# Mutating a nanobody against methylamine utilization protein

The target is a methylamine utilization protein from Gammaproteobacteria, or possibly one domain of it: MLSKKSVVAGLVMMFVLTNASAADHTIMQNSKSFKLAGSQIEEMTIKAGDTIHFKNEDPFFHNIFSLSDLKTFDLGSYPAGESKAVVFDAAGEVEVECAIHPQMYLLLTVE

The starting binder is a 124-residue nanobody: QVQLQESGGGLVQAGGSLRLSCAASGRTSGIRLMGWFRQAPGKEREFVAAVGVRIGQAYYADSVKGRFTISRDNAKNTVFLQMNSLKPEDTAVYYCAGGVFTYYAFTPENIDYWGKGTQVTVSS

Computed backbone of the complex, before any changes:
Amino acid sequence: MLSKKSVVAGLVMMFVLTNASAADHTIMQNSKSFKLAGSQIEEMTIKAGDTIHFKNEDPFFHNIFSLSDLKTFDLGSYPAGESKAVVFDAAGEVEVECAIHPQMYLLLTVE
Amino acid sequence: QVQLQESGGGLVQAGGSLRLSCAASGRTSGIRLMGWFRQAPGKEREFVAAVGVRIGQAYYADSVKGRFTISRDNAKNTVFLQMNSLKPEDTAVYYCAGGVFTYYAFTPENIDYWGKGTQVTVSS
């Protein structure tokens, strides 16, 4: 939660820290890669408080986990068409991986 | 291709310290983890420690936790293993390793690049 002392009337220009709504992002797990808007990615920047939905778009199981100190989790495996969501509350960097397909890697920078 | 060059091995008395270095050169852009394995005579190569090349997350075998510290100098593509409170059972050839896969696949079978090894001998 941003401080009330920093509230400004600004609309699009964020010259001071303002209250921003948490965003939801969808990352596809497709062709044993992480994809955002159809493009394979290995890095992504999000804001603290954002949620990422990892959707399995392959015809086999995927997993999603992280061993990063900032955010440690393992959401198990899930079949085609299912999603798992993770909220990233703390600023810093998180490495997200698939335990089934070790080539799958995503570095999240949380601001 | 990637080349890994270890240094810092040697003979040390039990309770002593050594610092190993491993410099990586060549096309290192695909490496996600660098670390160390060791092999004592008659034993299989076993994991010691690893560090991520992006955010520096460190991983340790249970047998070395609290005694060994792995660190990395990104600017020089170099990893270090500070080995404190050495025991005779730490005696082994220590191999630098680089892998393009994530931590769960950081195993001898999946390692992409190996150094030639450096001998560490801990005398009682």

Residues are numbered sequentially along each chain, without an antibody numbering scheme. None of these binders has been made or assayed, so every structure and binding effect is a prediction.

The site on the target spans strands and loops and is rich in acidic residues: Glu42, Glu43, Asp69, Glu93, Glu95 and Glu97. Alongside them lie nonpolar and aromatic side chains, including Phe65, Leu67, Ala99, Pro102, Tyr105 and Leu107. The nanobody meets this surface with all three of its CDR loops. Each round makes one mutation in the baseline, the best design so far.

## Round 1: R32S

R32S, in CDR1, is predicted to impair binding. The binder's Arg32 forms a salt bridge with the target's Glu42 and rests against its Tyr105. Serine has neither the charge nor the reach for this, a likely reason why the variant finds no reliable pose. Arginine stays.

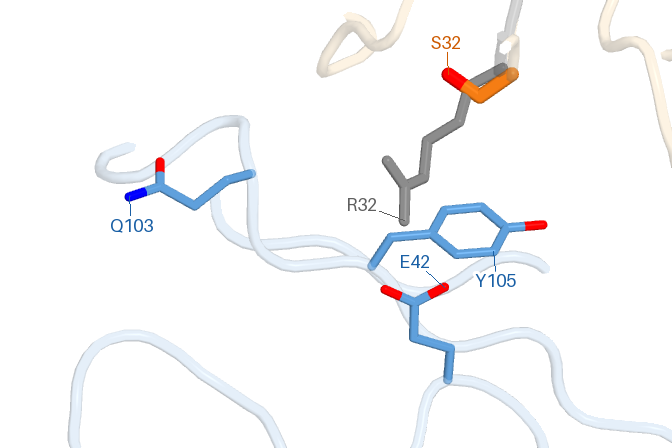
R32S laid onto the baseline pose, with the old side chain in gray, the new one in orange, and the target's Glu42, Gln103 and Tyr105 in blue. Each close-up shows one of several predicted models, with close polar atoms joined by dashes; only those that persist from model to model count as bonds in the text.

## Round 2: F101V

With F101V in CDR3, the design is inferior by the score. The binder's Phe101 lies against the target's Pro102 and Gln103, while the valine variant cannot be placed with confidence. Aromatic rings stack well on proline, and a small branched side chain probably covers too little of it.

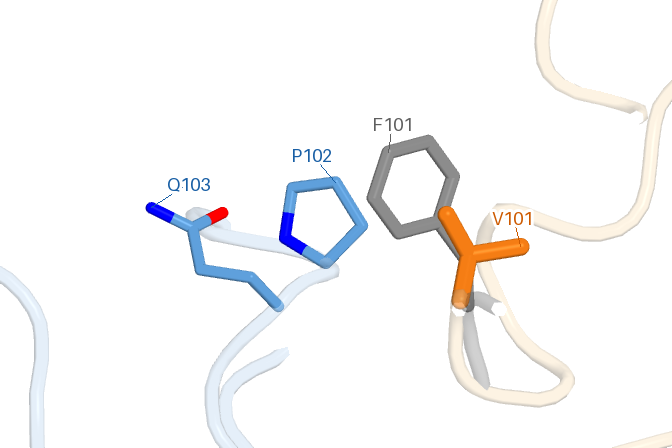
F101V beside the target's Pro102 and Gln103.

## Round 3: F101S

F101S is also predicted to impair binding. Serine trades the ring that covered the target's Pro102 and Gln103 for a small polar group, and the pose again becomes uncertain. Since neither a small nonpolar nor a small polar residue substitutes, the ring's broad face may be what counts. Phe101 remains.

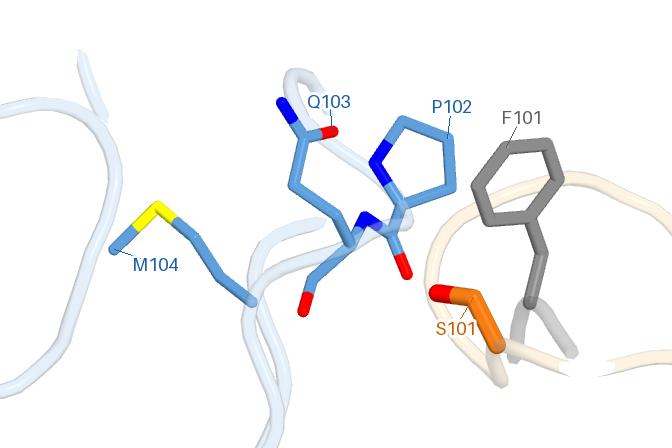
F101S overlaid on the baseline pose, near the target's Pro102, Gln103 and Met104.

## Round 4: Q57N

The CDR2 mutation Q57N is inferior to the baseline by the score. The binder's Gln57 sits against the target's Ser68 and hydrogen-bonds to both the backbone and the side chain of Asp69. Asparagine keeps the amide but is one methylene shorter, perhaps too short to reach these partners. No dependable pose emerges, and glutamine is retained.

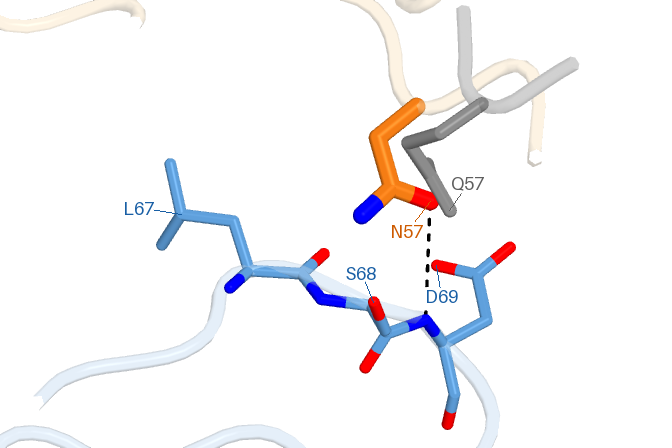
Q57N next to the target's Leu67, Ser68 and Asp69.

## Round 5: I55K

Changing CDR2 with I55K is predicted to impair binding. The binder's Ile55 nestles against the target's Glu93 and Glu95. Lysine might seem a natural partner for them, yet it leaves the binding geometry unresolved. Glutamates also have nonpolar stems, which a compact, branched side chain may fit better than a flexible, charged one. Isoleucine stays.

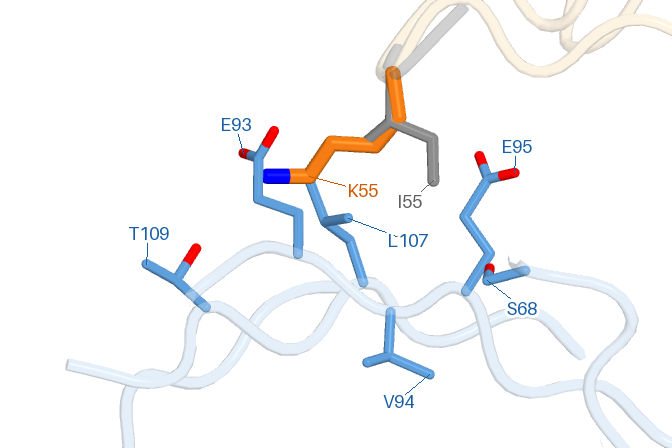
I55K placed on the baseline pose, among target residues including Glu93, Glu95 and Leu107.

## Round 6: A105R

A105R, in CDR3, is predicted to improve binding and becomes the baseline. Arginine touches the target's Pro102, just as alanine did. Elsewhere, the binder's Tyr59 loses contact with the target's Leu67, and its Phe101 with the target's Gln103. These changes do not explain the gain, though added positive charge may suit such an acidic site.

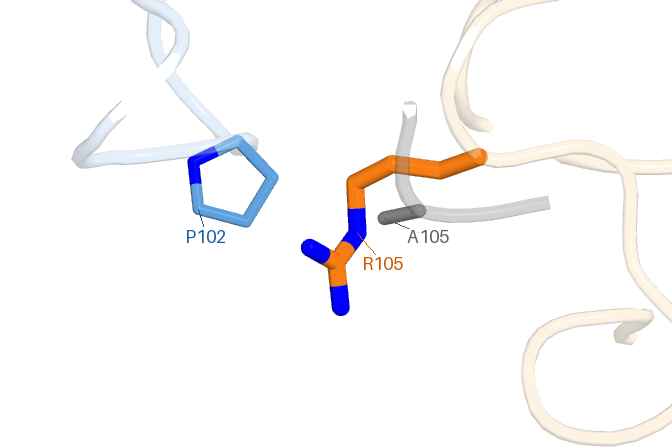
A105R alongside the target's Pro102.

## Round 7: L33V

Adding L33V in CDR1 gives a design that is superior by the score, and it carries forward with Arg105. Neither leucine nor valine makes a lasting contact with the target. Any effect is presumably indirect, perhaps through the shape of the loop holding the binder's neighboring Arg32.

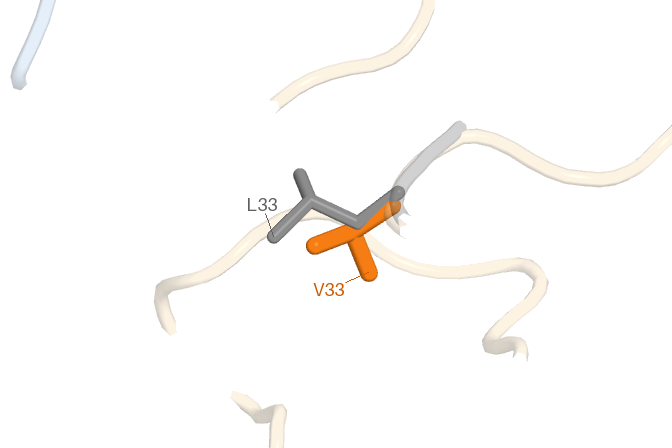
L33V, with no target residue close enough to draw.

## Round 8: R32Y

R32Y is predicted to impair binding severely. The binder gives up arginine's salt bridge to the target's Glu42 and its contact with Tyr105, and no trustworthy pose remains. Tyrosine is large and could in principle pack against another ring, but it is uncharged. Bulk alone seems insufficient, and the mutation is dropped.

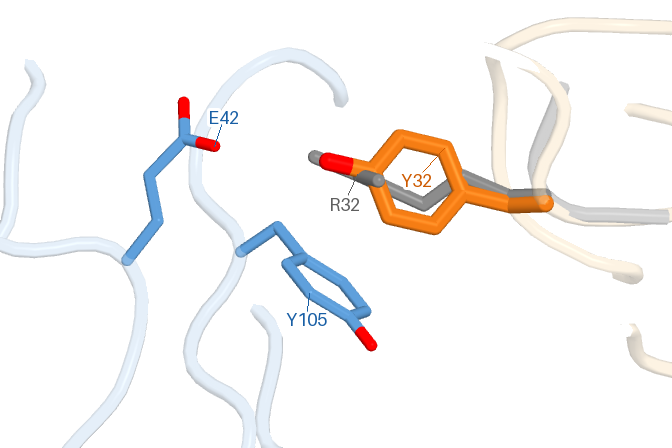
R32Y superimposed on the baseline pose, with the target's Glu42 and Tyr105.

## Round 9: R32Q

R32Q is far inferior to the baseline by the score. Glutamine is flexible and can donate hydrogen bonds, but it cannot reproduce arginine's salt bridge with the target's Glu42, and its placement is uncertain. Serine, tyrosine and glutamine all lack a positive charge, which suggests that the charge matters here. The baseline keeps Arg32.

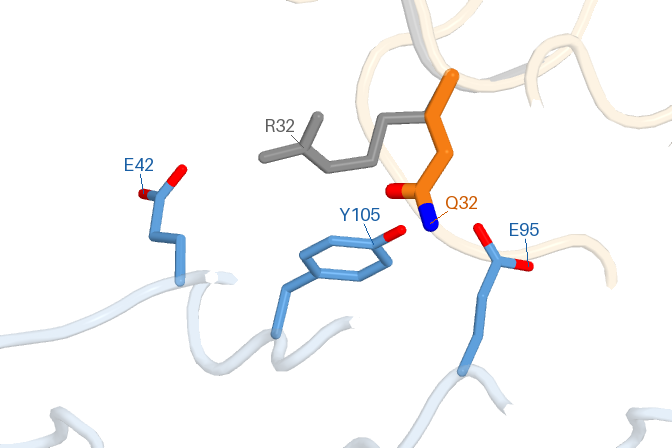
R32Q laid onto the baseline pose, near the target's Glu42, Glu95 and Tyr105.

## Round 10: T102Y

In CDR3, T102Y is predicted to impair binding sharply. The binder's Thr102 hydrogen-bonds to the target's Glu97 while fitting against that residue and Tyr105. Tyrosine also has a hydroxyl, but carries it at the far end of a ring that probably crowds this spot. The variant has no convincing pose, so threonine stays.

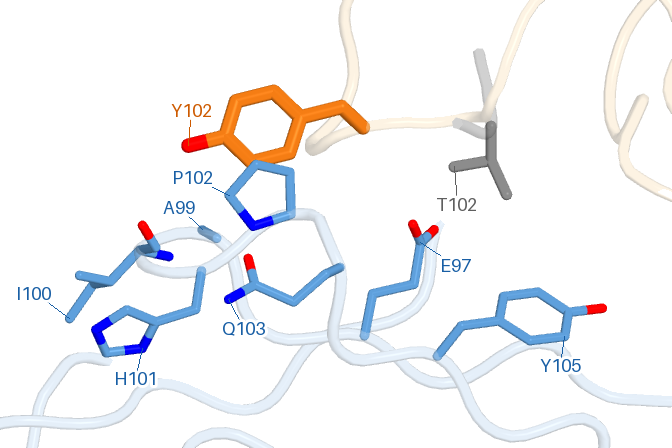
T102Y overlaid on the baseline pose, among target residues including Glu97, Pro102 and Tyr105.

## Round 11: I55A

By the score, I55A is much inferior to the baseline. Alanine removes most of the side chain that lay against the target's Glu93 and Glu95, and the complex can no longer be modelled reliably. Together with the lysine result, this points to a need for nonpolar bulk of the right shape. Ile55 is kept.

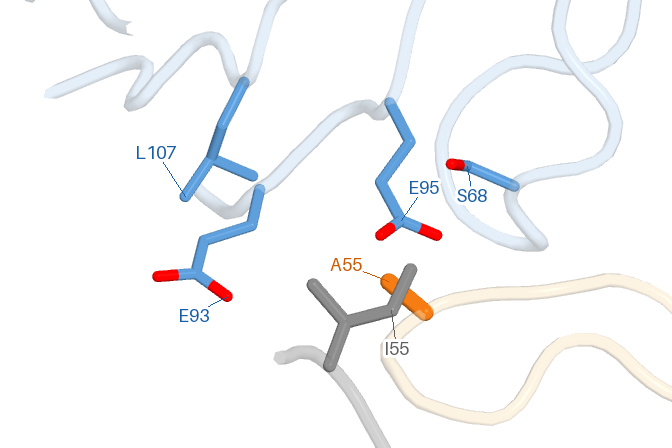
I55A near the target's Ser68, Glu93, Glu95 and Leu107.

## Round 12: Y104G

Y104G, in CDR3, is predicted to impair binding greatly. The binder's Tyr104 presses against the target's Phe65 and Ala99, a nonpolar patch well suited to an aromatic ring. The glycine variant settles into no clear pose, perhaps because it both uncovers the patch and loosens the loop. Tyrosine remains.

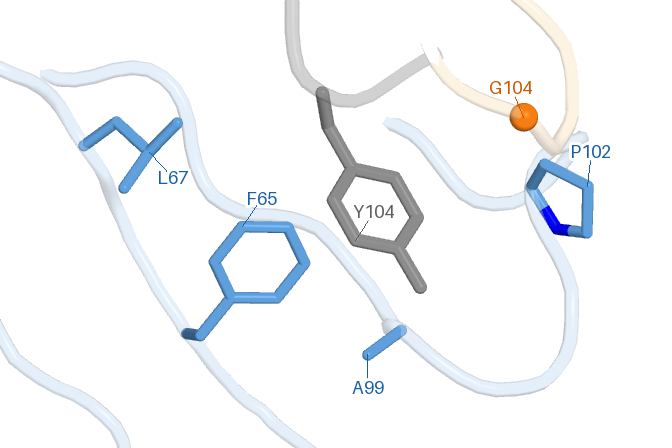
Y104G placed on the baseline pose, with the target's Phe65, Leu67, Ala99 and Pro102.

## Round 13: R105L

R105L leaves the design far inferior by the score. Leucine still touches the target's Pro102, as arginine and alanine do, so that contact cannot account for the differences among them. Losing the positive charge may contribute, and leucine's branched shape may fit poorly. The baseline holds on to Arg105.

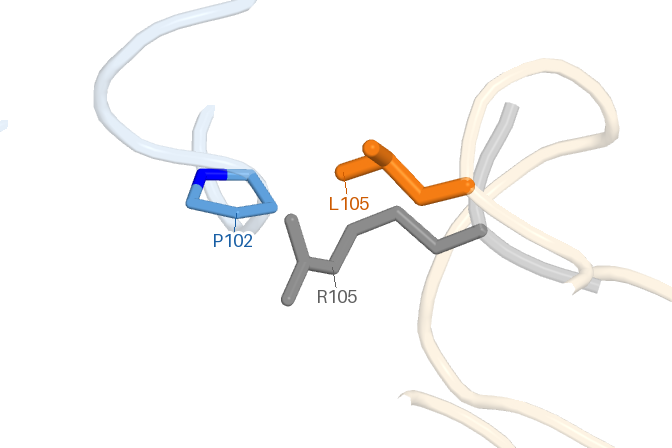
R105L alongside the target's Pro102.

## Round 14: G52S

G52S, in CDR2, is predicted to improve binding. Glycine made no persistent contact, whereas serine hydrogen-bonds to the target's Glu95. The binder's Arg105 also gains a hydrogen bond to the backbone of the target's Ala99. A small hydroxyl plausibly reaches the carboxylate without displacing its neighbors. Ser52 joins Val33 and Arg105 in the baseline.

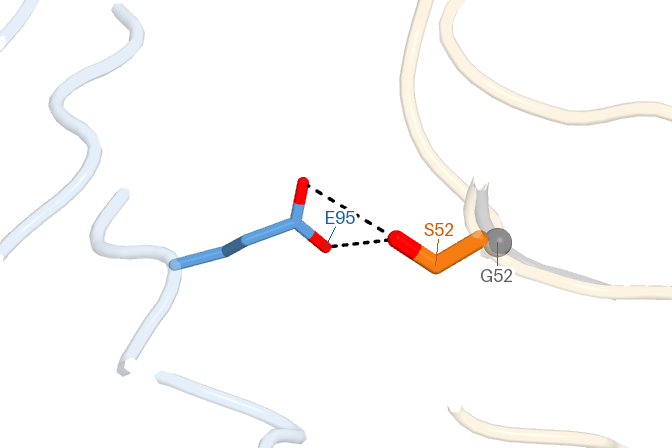
G52S next to the target's Glu95.

## Round 15: V53W

V53W, the next position along CDR2, is about level with the baseline by the score. Neither valine nor the much larger tryptophan engages the target consistently, so this side chain probably points away from the interface. With no clear gain, valine stays.

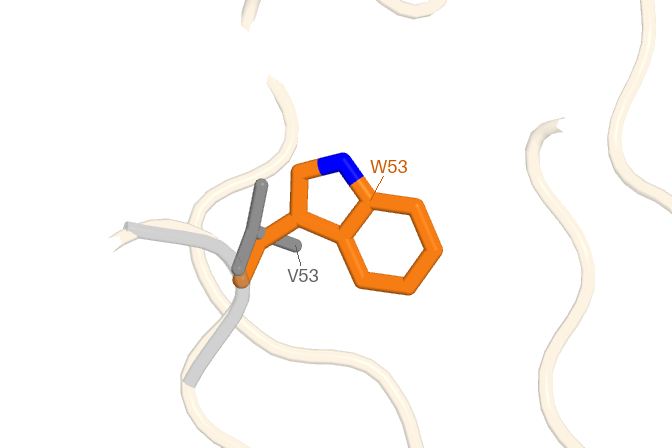
V53W, with no target residue near enough to show.

## Round 16: F101N

F101N is predicted to impair binding substantially. Asparagine still touches the target's Pro102, but the interface shifts around it. The binder's Tyr59 and Tyr103 pick up the target's Leu67 and Phe65, respectively, and the backbone of its Thr102 bonds to the target's Glu97.

Meanwhile, the binder's Arg54 leaves the target's Leu107, its Thr102 leaves the target's Tyr105, and its Arg105 loses the bond to the target's Ala99. As with valine and serine, the missing ring is the likely cause, since it may help seat the whole loop. Phenylalanine is retained.

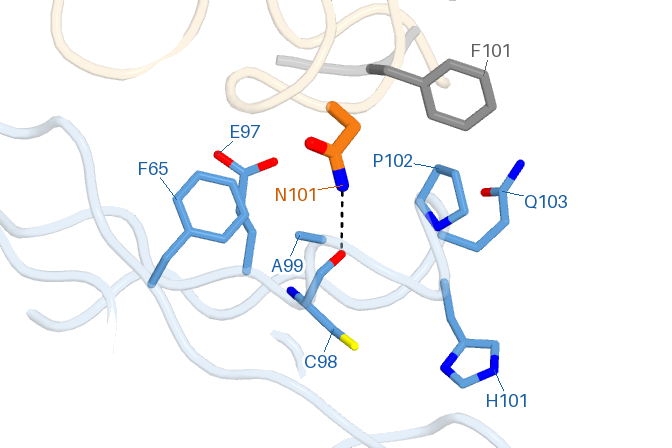
F101N among target residues including Ala99, Pro102 and Gln103.

## Round 17: S52R

S52R is inferior to the baseline by the score. Arginine replaces serine's hydrogen bond to the target's Glu95 with salt bridges to Glu95 and Glu97. However, the binder's Thr102 no longer packs against the target's Glu97 and Tyr105, and its Tyr104 loses the target's Phe65. The long side chain seems to disturb CDR3 by more than its charge repays, so serine stays.

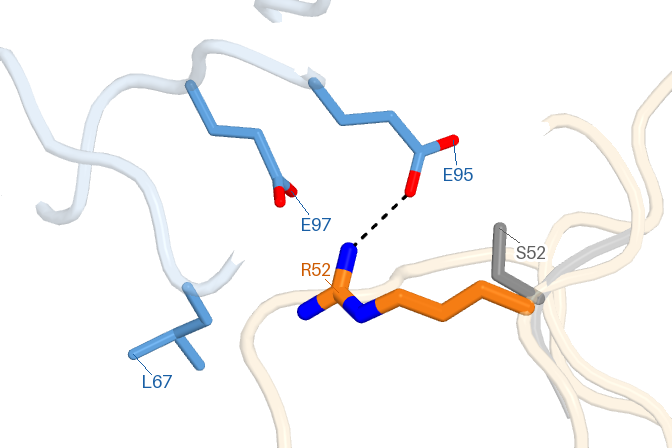
S52R with the target's Leu67, Glu95 and Glu97.

## The final design

The best design combines L33V, G52S and A105R. It is far superior to the start by the score, and its interface is predicted with confidence.

Its sequence is: QVQLQESGGGLVQAGGSLRLSCAASGRTSGIRVMGWFRQAPGKEREFVAAVSVRIGQAYYADSVKGRFTISRDNAKNTVFLQMNSLKPEDTAVYYCAGGVFTYYRFTPENIDYWGKGTQVTVSS

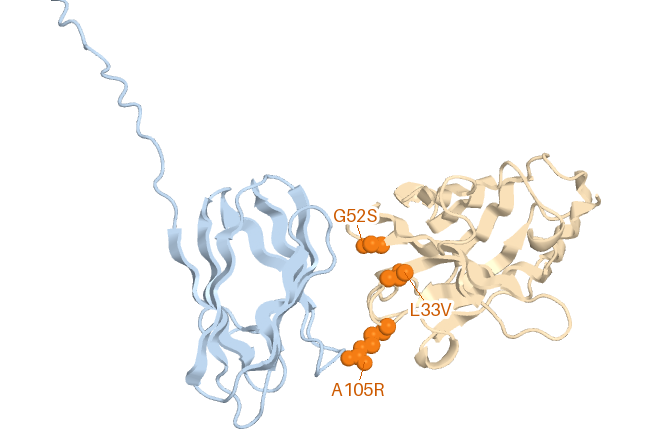
The final complex, with the target in pale blue, the binder in pale orange, and the side chains that differ from the start as orange spheres.

## What this target wants

The predictions favor positive charge in particular places. The binder's Arg32 pairs with the target's Glu42, and every neutral replacement tried falls short. Its Arg54 pairs with the target's Glu43, though that position was never varied. At binder position 105, arginine is preferred to alanine and leucine, and in the final model it bonds to the backbone of the target's Ala99.

Other acidic residues are best met, in these models, by neutral side chains that fit closely. The binder offers a small hydroxyl from Ser52 to Glu95 and from Thr102 to Glu97, the long amide of Gln57 to Asp69, and the branched bulk of Ile55 to Glu93 and Glu95.

Aromatic rings are favored over the nonpolar patches: the binder's Phe101 on the target's Pro102, and its Tyr104 on the target's Phe65, Leu67 and Ala99. Away from direct contact, valine is preferred to leucine at binder position 33, while position 53 tolerates tryptophan without benefit.

The predictions argue against removing those rings, shortening the side chains at binder positions 55 and 57, or putting large ones at 52 and 102. They also caution against adding a positive charge wherever a glutamate is near, because on this surface a salt bridge appears to help only if the surrounding packing survives.